The target, an acetyltransferase from Gammaproteobacteria: MIRLIKRLIFFWSAPRLGPDMPLTYYLSFSRRISDKICRIKFASFGKRTEFRVGAYAIETDKIHLGNNVVIRPGSMLFASPLSNDLKQIVIEDDVMLGSGVHIYVSNHTFSDVSKPIIWQGHQNVRPVHIGRGAWIGANVVILPGVSIGENSVIGAGSIVTHSIPARVVACGNPAKVIRLLDNRHPDSA

The starting binder, a nanobody: QVQLVETGGGLVQAGGSLRLSCAASGNSISGYSMGWYRQAPGKQRELVAAILDSGEIIYADSVQGRFTISRDNAKNAVYLQMNSLTPEDTAVYFCNAWGSNLRDNPGRGSYWGQGTQVTVSS

Predicted starting complex, target first:
């Protein structure tokens, strides 16, 4: 009985929505239940925002989601317990993440050739920011320290290693700006 | 927190030149990506020129060869030299700084100035 109660308290309080957490299953029951769970777990979770079933996040109390944000299945938001910074991943209003998007805020250290990388720890946390109205294509990976400017489009499958200016299309590995969004071109991204 | 103030706008005849300046205060701009955007009446804001923290420089096709972006980290400023101006360059020009490694605001993403009007007559 006491062991079961401690387990339930952990699942409720832990800042995590992963496949190993029972509350992740309850996101599918109704929109109202999903909203309640996400508002408890995320540092902020705006109106009309959807953290869809099959999306995962860790250190959710360090993740801020604005209004009208869509996080599609397979996407993974990885904040880090290794920093007290409470704004490690910030996704502004009207952002769409395609399926399978991965966001990281830290890397393992790997420079010591004398021992396995698993024993070398982590580099400093570098926050990620996604600006208002950006569209992140399916299977994009966003590396630590990246800022994506407002209304920019990241092509599916890209690896974003450097910050992207506002109102552009970027794609590739590493992602490069390939097109500027201006008032003259039809939308064909 | 970084604050950006644009100067150097004004009225100029077609074929003329202007030099826009963007003065930054509150923090050093070294390590930021910097850019100039413009917005004509009834239009959306669009990128004109950028100088990335990597040193890479990007220009819009419509200004390539006519405009030059530069930065002076010692003066904490970014410049846009605009030559061979046409009436289609008439807009409010905005300075922008971005990068998630911002020392004073890791979750902000970018800073915008208030803009300076450029009007090209004839």
């Amino acid at each position: 009985m006491i062991r079961l109660i401690k387990r339930l308290i952990f699942f409720w309080s832990a800042p995590r929505l992963g496949p190993d957490m029972p509350l992740t299953y309850y996101l599918s029951f109704s929109r109202r239940i999903s909203d309640k769970i996400c508002r408890i777990k995320f540092a902020s979770f705006g109106k009309r925002t959807e953290f869809r079933v099959g999306a995962y996040a860790i250190e959710t109390d360090k993740i801020h989601l604005g209004n009208n944000v869509v996080i599609r299945p397979g996407s993974m938001l990885f904040a880090s317990p290794l920093s007290n910074d409470l704004k490690q991943i910030v996704i502004e209003d009207d952002v769409m993440l395609g399926s399978g998007v991965h966001i990281y805020v830290s890397n393992h250290t790997f420079s010591d050739v004398s021992k396995p990388i698993i024993w070398q720890g982590h580099q400093n946390v570098r926050p990620v920011h996604i600006g208002r109205g950006a569209w992140i294509g399916a299977n994009v990976v966003i590396l630590p320290g990246v800022s994506i400017g407002e209304n920019s489009v990241i092509g599916a499958g890209s690896i974003v290693t450097h910050s992207i200016p506002a109102r552009v299309v970027a794609c590739g590995n590493p992602a490069k700006v390939i097109r500027l969004l201006d008032n003259r071109h039809p939308d064909s991204a | 927190q970084v604050q950006l103030v644009e100067t150097g706008g004004g009225l100029v005849q077609a074929g003329g030149s202007l030099r826009l300046s963007c003065a930054a205060s509150g923090n050093s701009i070294s390590g930021y990506s910097m850019g100039w955007y413009r917005q004509a009446p009834g239009k959306q804001r669009e990128l004109v020129a950028a100088i990335l923290d990597s040193g890479e420089i990007i220009y819009a096709d419509s200004v390539q060869g006519r405009f030059t972006i530069s930065r002076d980290n010692a003066k904490n400023a970014v410049y846009l030299q605009m030559n061979s101006l046409t009436p289609e360059d008439t807009a409010v020009y905005f300075c922008n700084a971005w990068g998630s490694n911002l020392r004073d605001n890791p979750g902000r993403g970018s800073y915008w100035g208030q803009g300076t009007q450029v009007t090209v007559s004839s």

The site spans target strands and loops, mainly V125–H129, G145–E150, H162–V168 and K176–N183. Numbering runs sequentially along each chain, without an antibody scheme. All structures here were computed, as was every verdict on whether binding rose, fell or held steady. Each design was made from and compared with the template, the best sequence so far.

The first design was W98Y+S100W+G109K, all in the binder's CDR3. W98 had rested on target I164 and P165, S100 had hydrogen-bonded to the target backbone at P127, G145 and V146, and the backbone of G109 had bonded to target S147. The calculation disfavored it. No reliable pose emerged, perhaps because large side chains crowded a close polar contact.

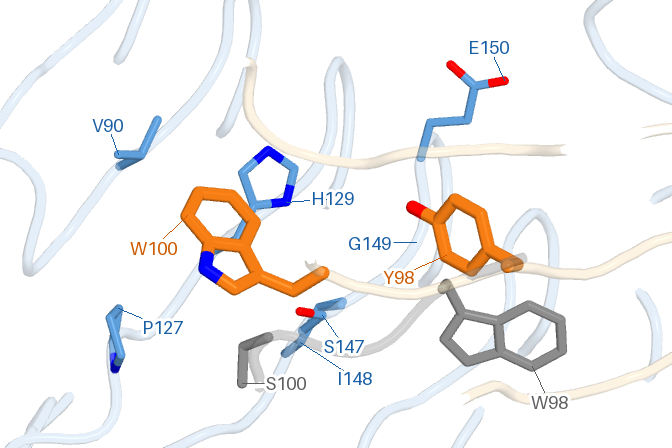
S100W and W98Y near target P127, H129 and S147–E150, with old side chains gray, new ones orange and target residues blue. Only one of the repeated predictions is pictured each time, with dashes for its possible hydrogen bonds; some don't hold up in repeat predictions, and the text doesn't count them.

G31N+L52T+S110G changed one position in each CDR, none in steady contact with the target. It was predicted to diminish binding. The binder's placement became uncertain, which the old contacts do not explain.

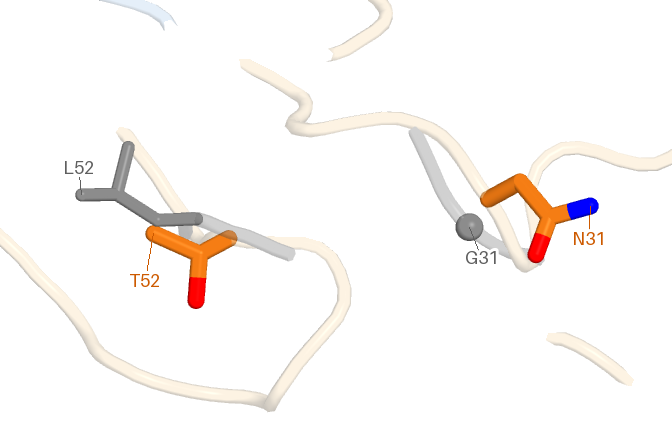
L52T and G31N on the template's pose, with no target residue close enough to draw.

In Y59E+G99R+N101V, the old residues had only grazed the target: CDR2's Y59 at L180, and CDR3's G99 at S147 and S163 and N101 at R126 and G145. This too was disfavored by the calculation, with no trustworthy pose. Arginine may have needed more room than the glycine position offered.

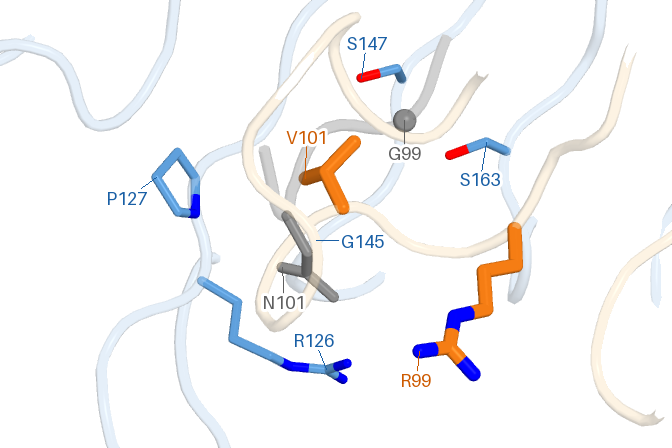
N101V and G99R near target R126, P127, G145, S147 and S163.

S100I+N101I+G109I put isoleucines at the lightly touching N101 and at the CDR3 residues bonded to target P127 and G145–S147. Predicted binding fell, and no clear pose was found. Isoleucine lacks serine's hydroxyl and glycine's flexibility, and either loss could have mattered.

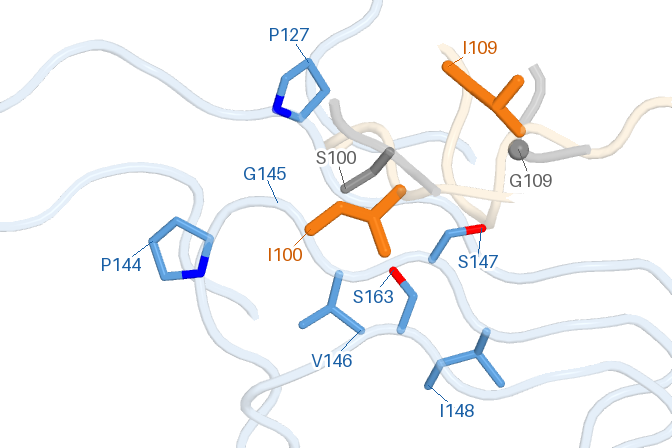
S100I and G109I on the template's pose, near target P127 and P144–I148.

N101Y+G109R left S100 alone, replacing the asparagine near target R126 and the glycine bonded to target S147. The calculation disfavored the pair and could not place the binder with confidence. Added bulk was again a possible cause.

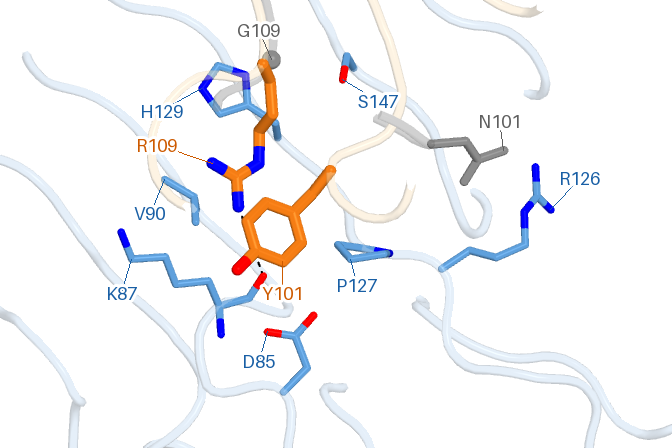
G109R and N101Y near target D85, K87, R126, H129 and S147.

Next came I58L+G107L. In CDR2, I58 had leaned on target V177, while CDR3's G107 had brushed target K87, V90 and H129. The edits were predicted to diminish binding. With no dependable pose, an altered hydrophobic fit could not be told apart from a stiffer loop.

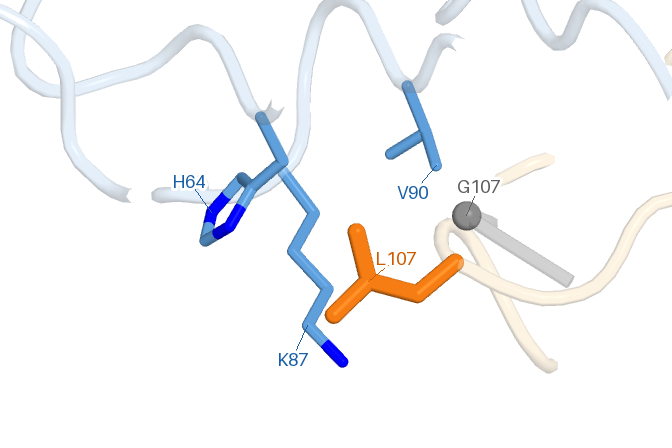
G107L on the template's pose, near target H64, K87 and V90.

S100G+P106S removed the hydroxyl bonded to the target backbone and the CDR3 proline that lay against target D85. The calculation favored this design, and it became the template. G100 only skimmed target G145 and S163, and S106 skimmed target K87, while framework E46 gained a hydrogen bond to the backbone of target N183. Both edits can loosen a loop, so CDR3 may have settled more comfortably, though neither was tested alone.

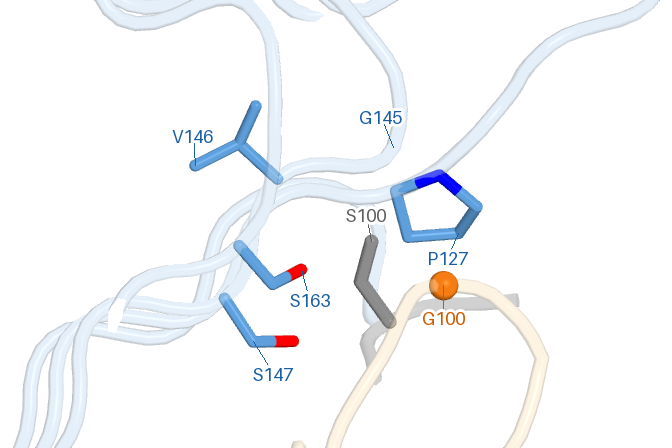
S100G beside target P127, G145–S147 and S163.

Y32F+M34V+W98V paired two CDR1 positions that lacked steady contacts with the tryptophan then covering target S163, I164 and P165. It was predicted to boost binding greatly, and all three edits were carried forward.

The pose shifted. V98 sat against target S147, I148 and G149, while F32 and V34 still made no lasting contact. Binder S33 now packed against target S163 and bonded to its backbone, and binder L52 met target P165. The bonds from binder E46 to target N183 and from binder G109 to target H129 were lost. A compact valine plausibly let the binder reseat, although the CDR1 edits may have helped by reshaping their loop.

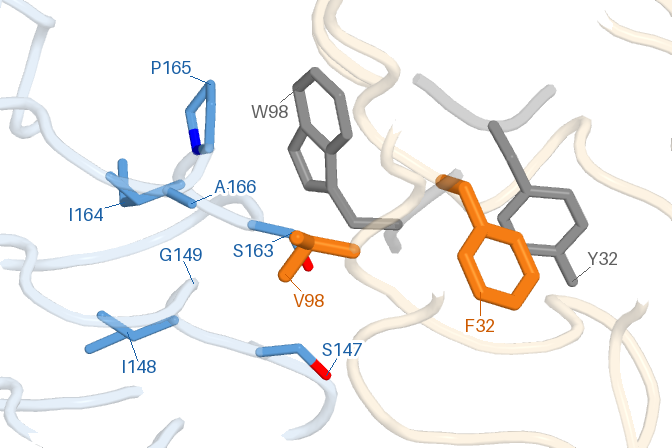
W98V and Y32F near target S147–G149 and S163–A166.

S54V+S110G replaced two serines of this new template. CDR2's S54 had touched target H162, and CDR3's S110 now hydrogen-bonded to target E150. The calculation strongly disfavored the change. V54 kept its contact, but G110 lost the bond and merely grazed target H129. Framework W112 gained packing on target E150, while binder V98 left target I148 and binder N105 lost its hold on target V125 and P127. The missing hydroxyl at 110 may have let CDR3 slip.

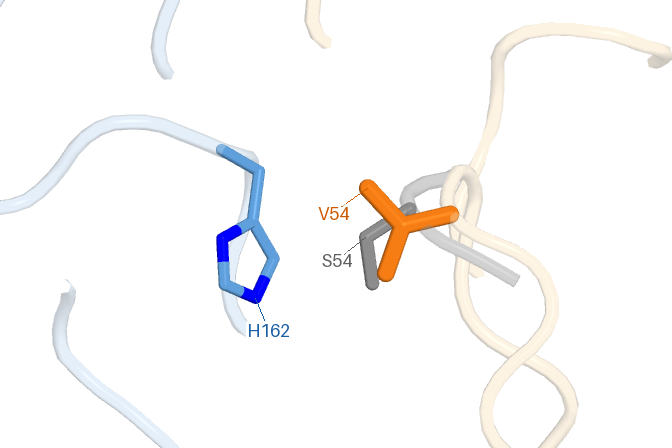
S54V beside target H162.

L102F+G109A enlarged two CDR3 residues with faint contacts, L102 at target R126 and G109 at target H129 and S147. Binding was predicted to weaken. F102 did pack against target P127, and A109 against target H129, but V98 and N105 lost the same contacts as in the previous design. The new packing seems to have displaced more useful interactions.

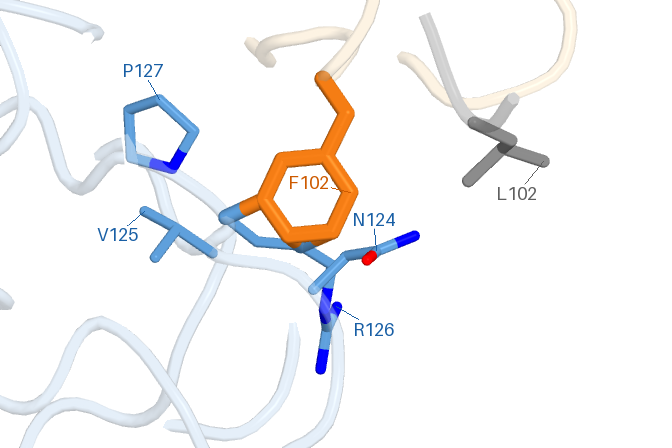
L102F near target N124–P127, with the old binder laid onto the new pose.

S54F+G99P+G109N altered the serine against target H162, the lightly touching G109, and G99, whose backbone now bonded to target S147. Predicted binding dropped sharply, and no credible pose remained. Proline has no backbone NH and restricts the chain's shape, making it a reasonable suspect among the three.

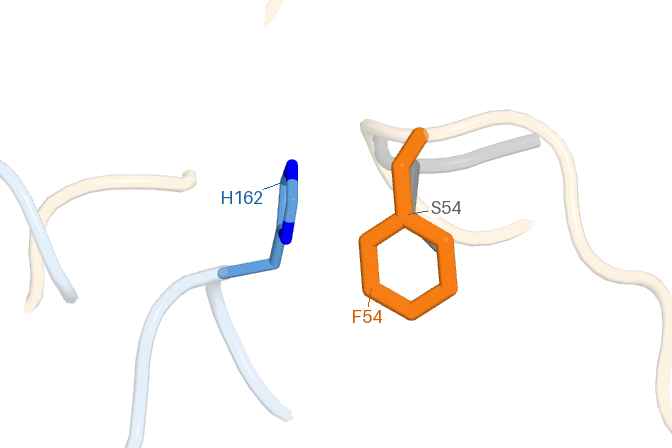
S54F on the template's pose, beside target H162.

S33F+S54H placed rings where small serines had met target S163 and H162, respectively. The calculation weighed heavily against it, leaving the pose unresolved. Phenylalanine cannot supply the hydroxyl bond of S33, and this stretch may have had little room for either ring.

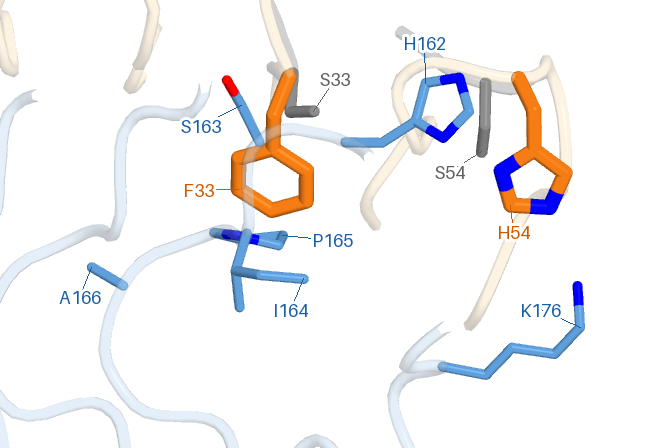
S33F and S54H on the template's pose, near target H162–A166 and K176.

In I58V+N96I, the binder's I58 had packed against target V177 and L180, while N96, at the base of CDR3, had barely reached target E150 and A166. A large loss of binding was predicted, again without a reliable pose. Valine may have been too short for the hydrophobic patch, but N96I could equally have been responsible.

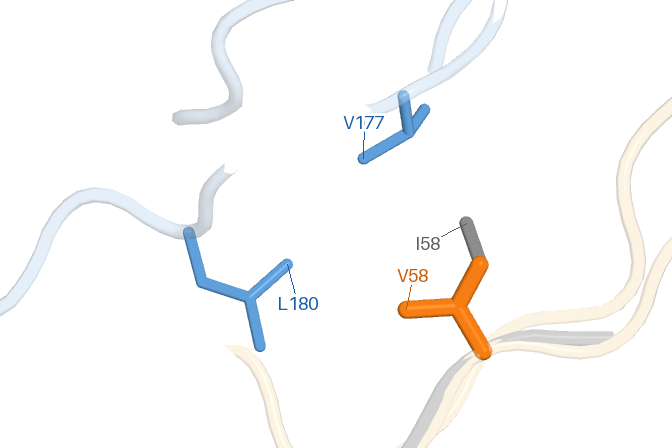
I58V on the template's pose, near target V177 and L180.

V98H+D104P+R108E changed three CDR3 residues. V98 had lain on target S147–G149, and D104 had no steady partner. R108 had stretched along target P127–H129 and G145, bonding to S147 and the backbone of P127 and G145, despite the like charge of target R126 nearby. The design was strongly disfavored by the calculation, and its pose was uncertain. Glutamate might seem a better neighbor for R126, but it cannot donate hydrogen bonds to backbone carbonyls as arginine can.

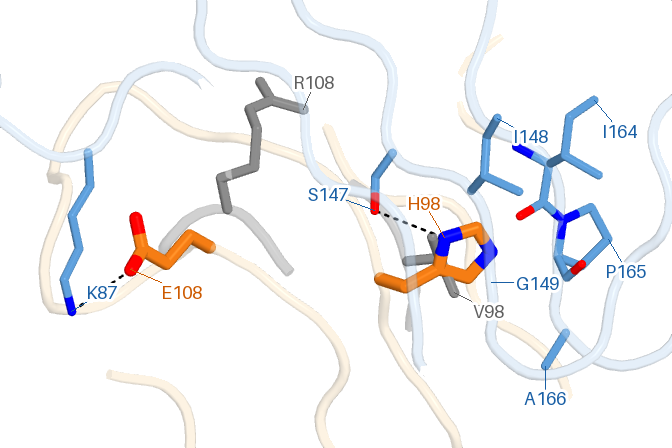
V98H and R108E near target K87, S147–G149 and I164–A166.

G100S+L102W restored the original serine at a position now without steady contacts and enlarged the leucine that brushed target R126. It was predicted to diminish binding. S100 packed against target P127 and bonded to its backbone and to target S147, while W102 found no stable partner. Meanwhile, binder R108 lost its bond to target P127 and its packing on target V128 and H129. Serine and arginine may have competed for the same stretch of backbone.

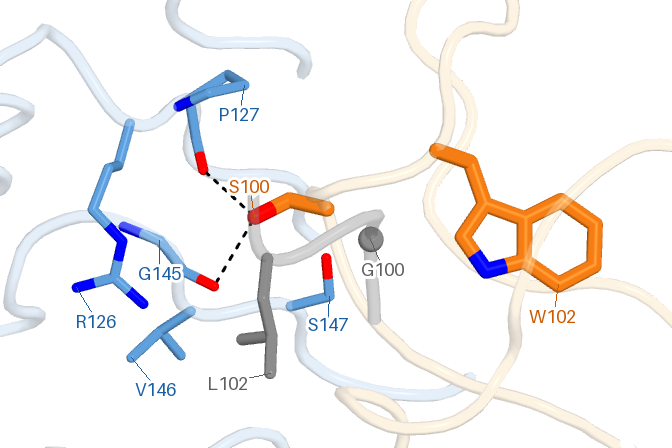
G100S and L102W near target R126, P127 and G145–S147.

L52G+N105F+R108A removed the leucine on target P165, the asparagine that bonded to the backbone of target V125 and lay against R126 and P127, and the arginine spanning target P127–H129, G145 and S147. The calculation disfavored it by a wide margin. No convincing pose survived, probably because several supports went at once.

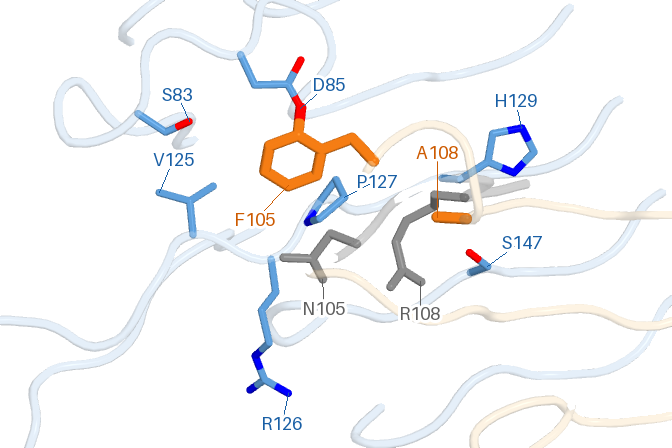
R108A and N105F near target D85, V125–P127, H129 and S147.

The best design overall carried Y32F+M34V+W98V+S100G+P106S. Its interface was modelled with confidence, and it was predicted to bind far better than the start.

Its sequence: QVQLVETGGGLVQAGGSLRLSCAASGNSISGFSVGWYRQAPGKQRELVAAILDSGEIIYADSVQGRFTISRDNAKNAVYLQMNSLTPEDTAVYFCNAVGGNLRDNSGRGSYWGQGTQVTVSS

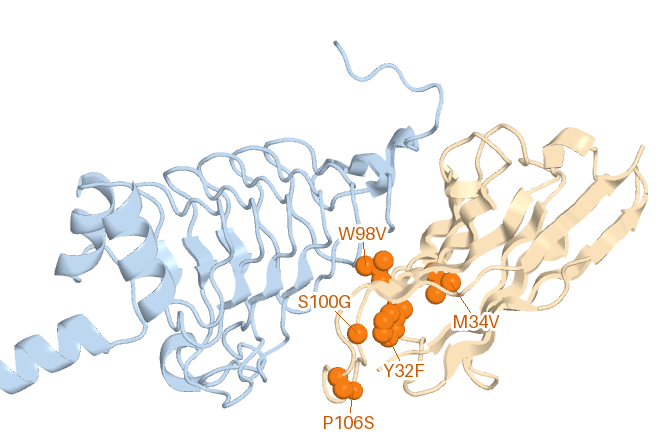
The final complex, with the target pale blue, the binder pale orange and side chains that differ from the start as orange spheres.

For this target, the predictions favor hydrogen bonds to exposed backbone, supported by modest hydrophobic packing. In CDR3, that means a compact valine at 98 against target S147–G149, glycine at 99 bonded to target S147, asparagine at 105 reaching target V125, arginine at 108 along target P127–H129 and G145, and a hydroxyl at 110 for target E150. Elsewhere they favor small serines at binder 33 and 54 against target S163 and H162, leucine at 52 on target P165, and isoleucine at 58 on target V177 and L180. The framework contributes too, with Y37 and W112 at target A166, Q44 and R45 at target R167, and L47 at target L180, though none was varied.

The predictions argue against bulk at binder 33, 54 and 102, replacing the glycines at 99, 100 and 109, and giving up the hydrogen bonds of N105, R108 or S110. Every design combined edits, so these preferences are inferences about individual positions. They also suggest being wary of a new contact that comes at the cost of its neighbors' contacts.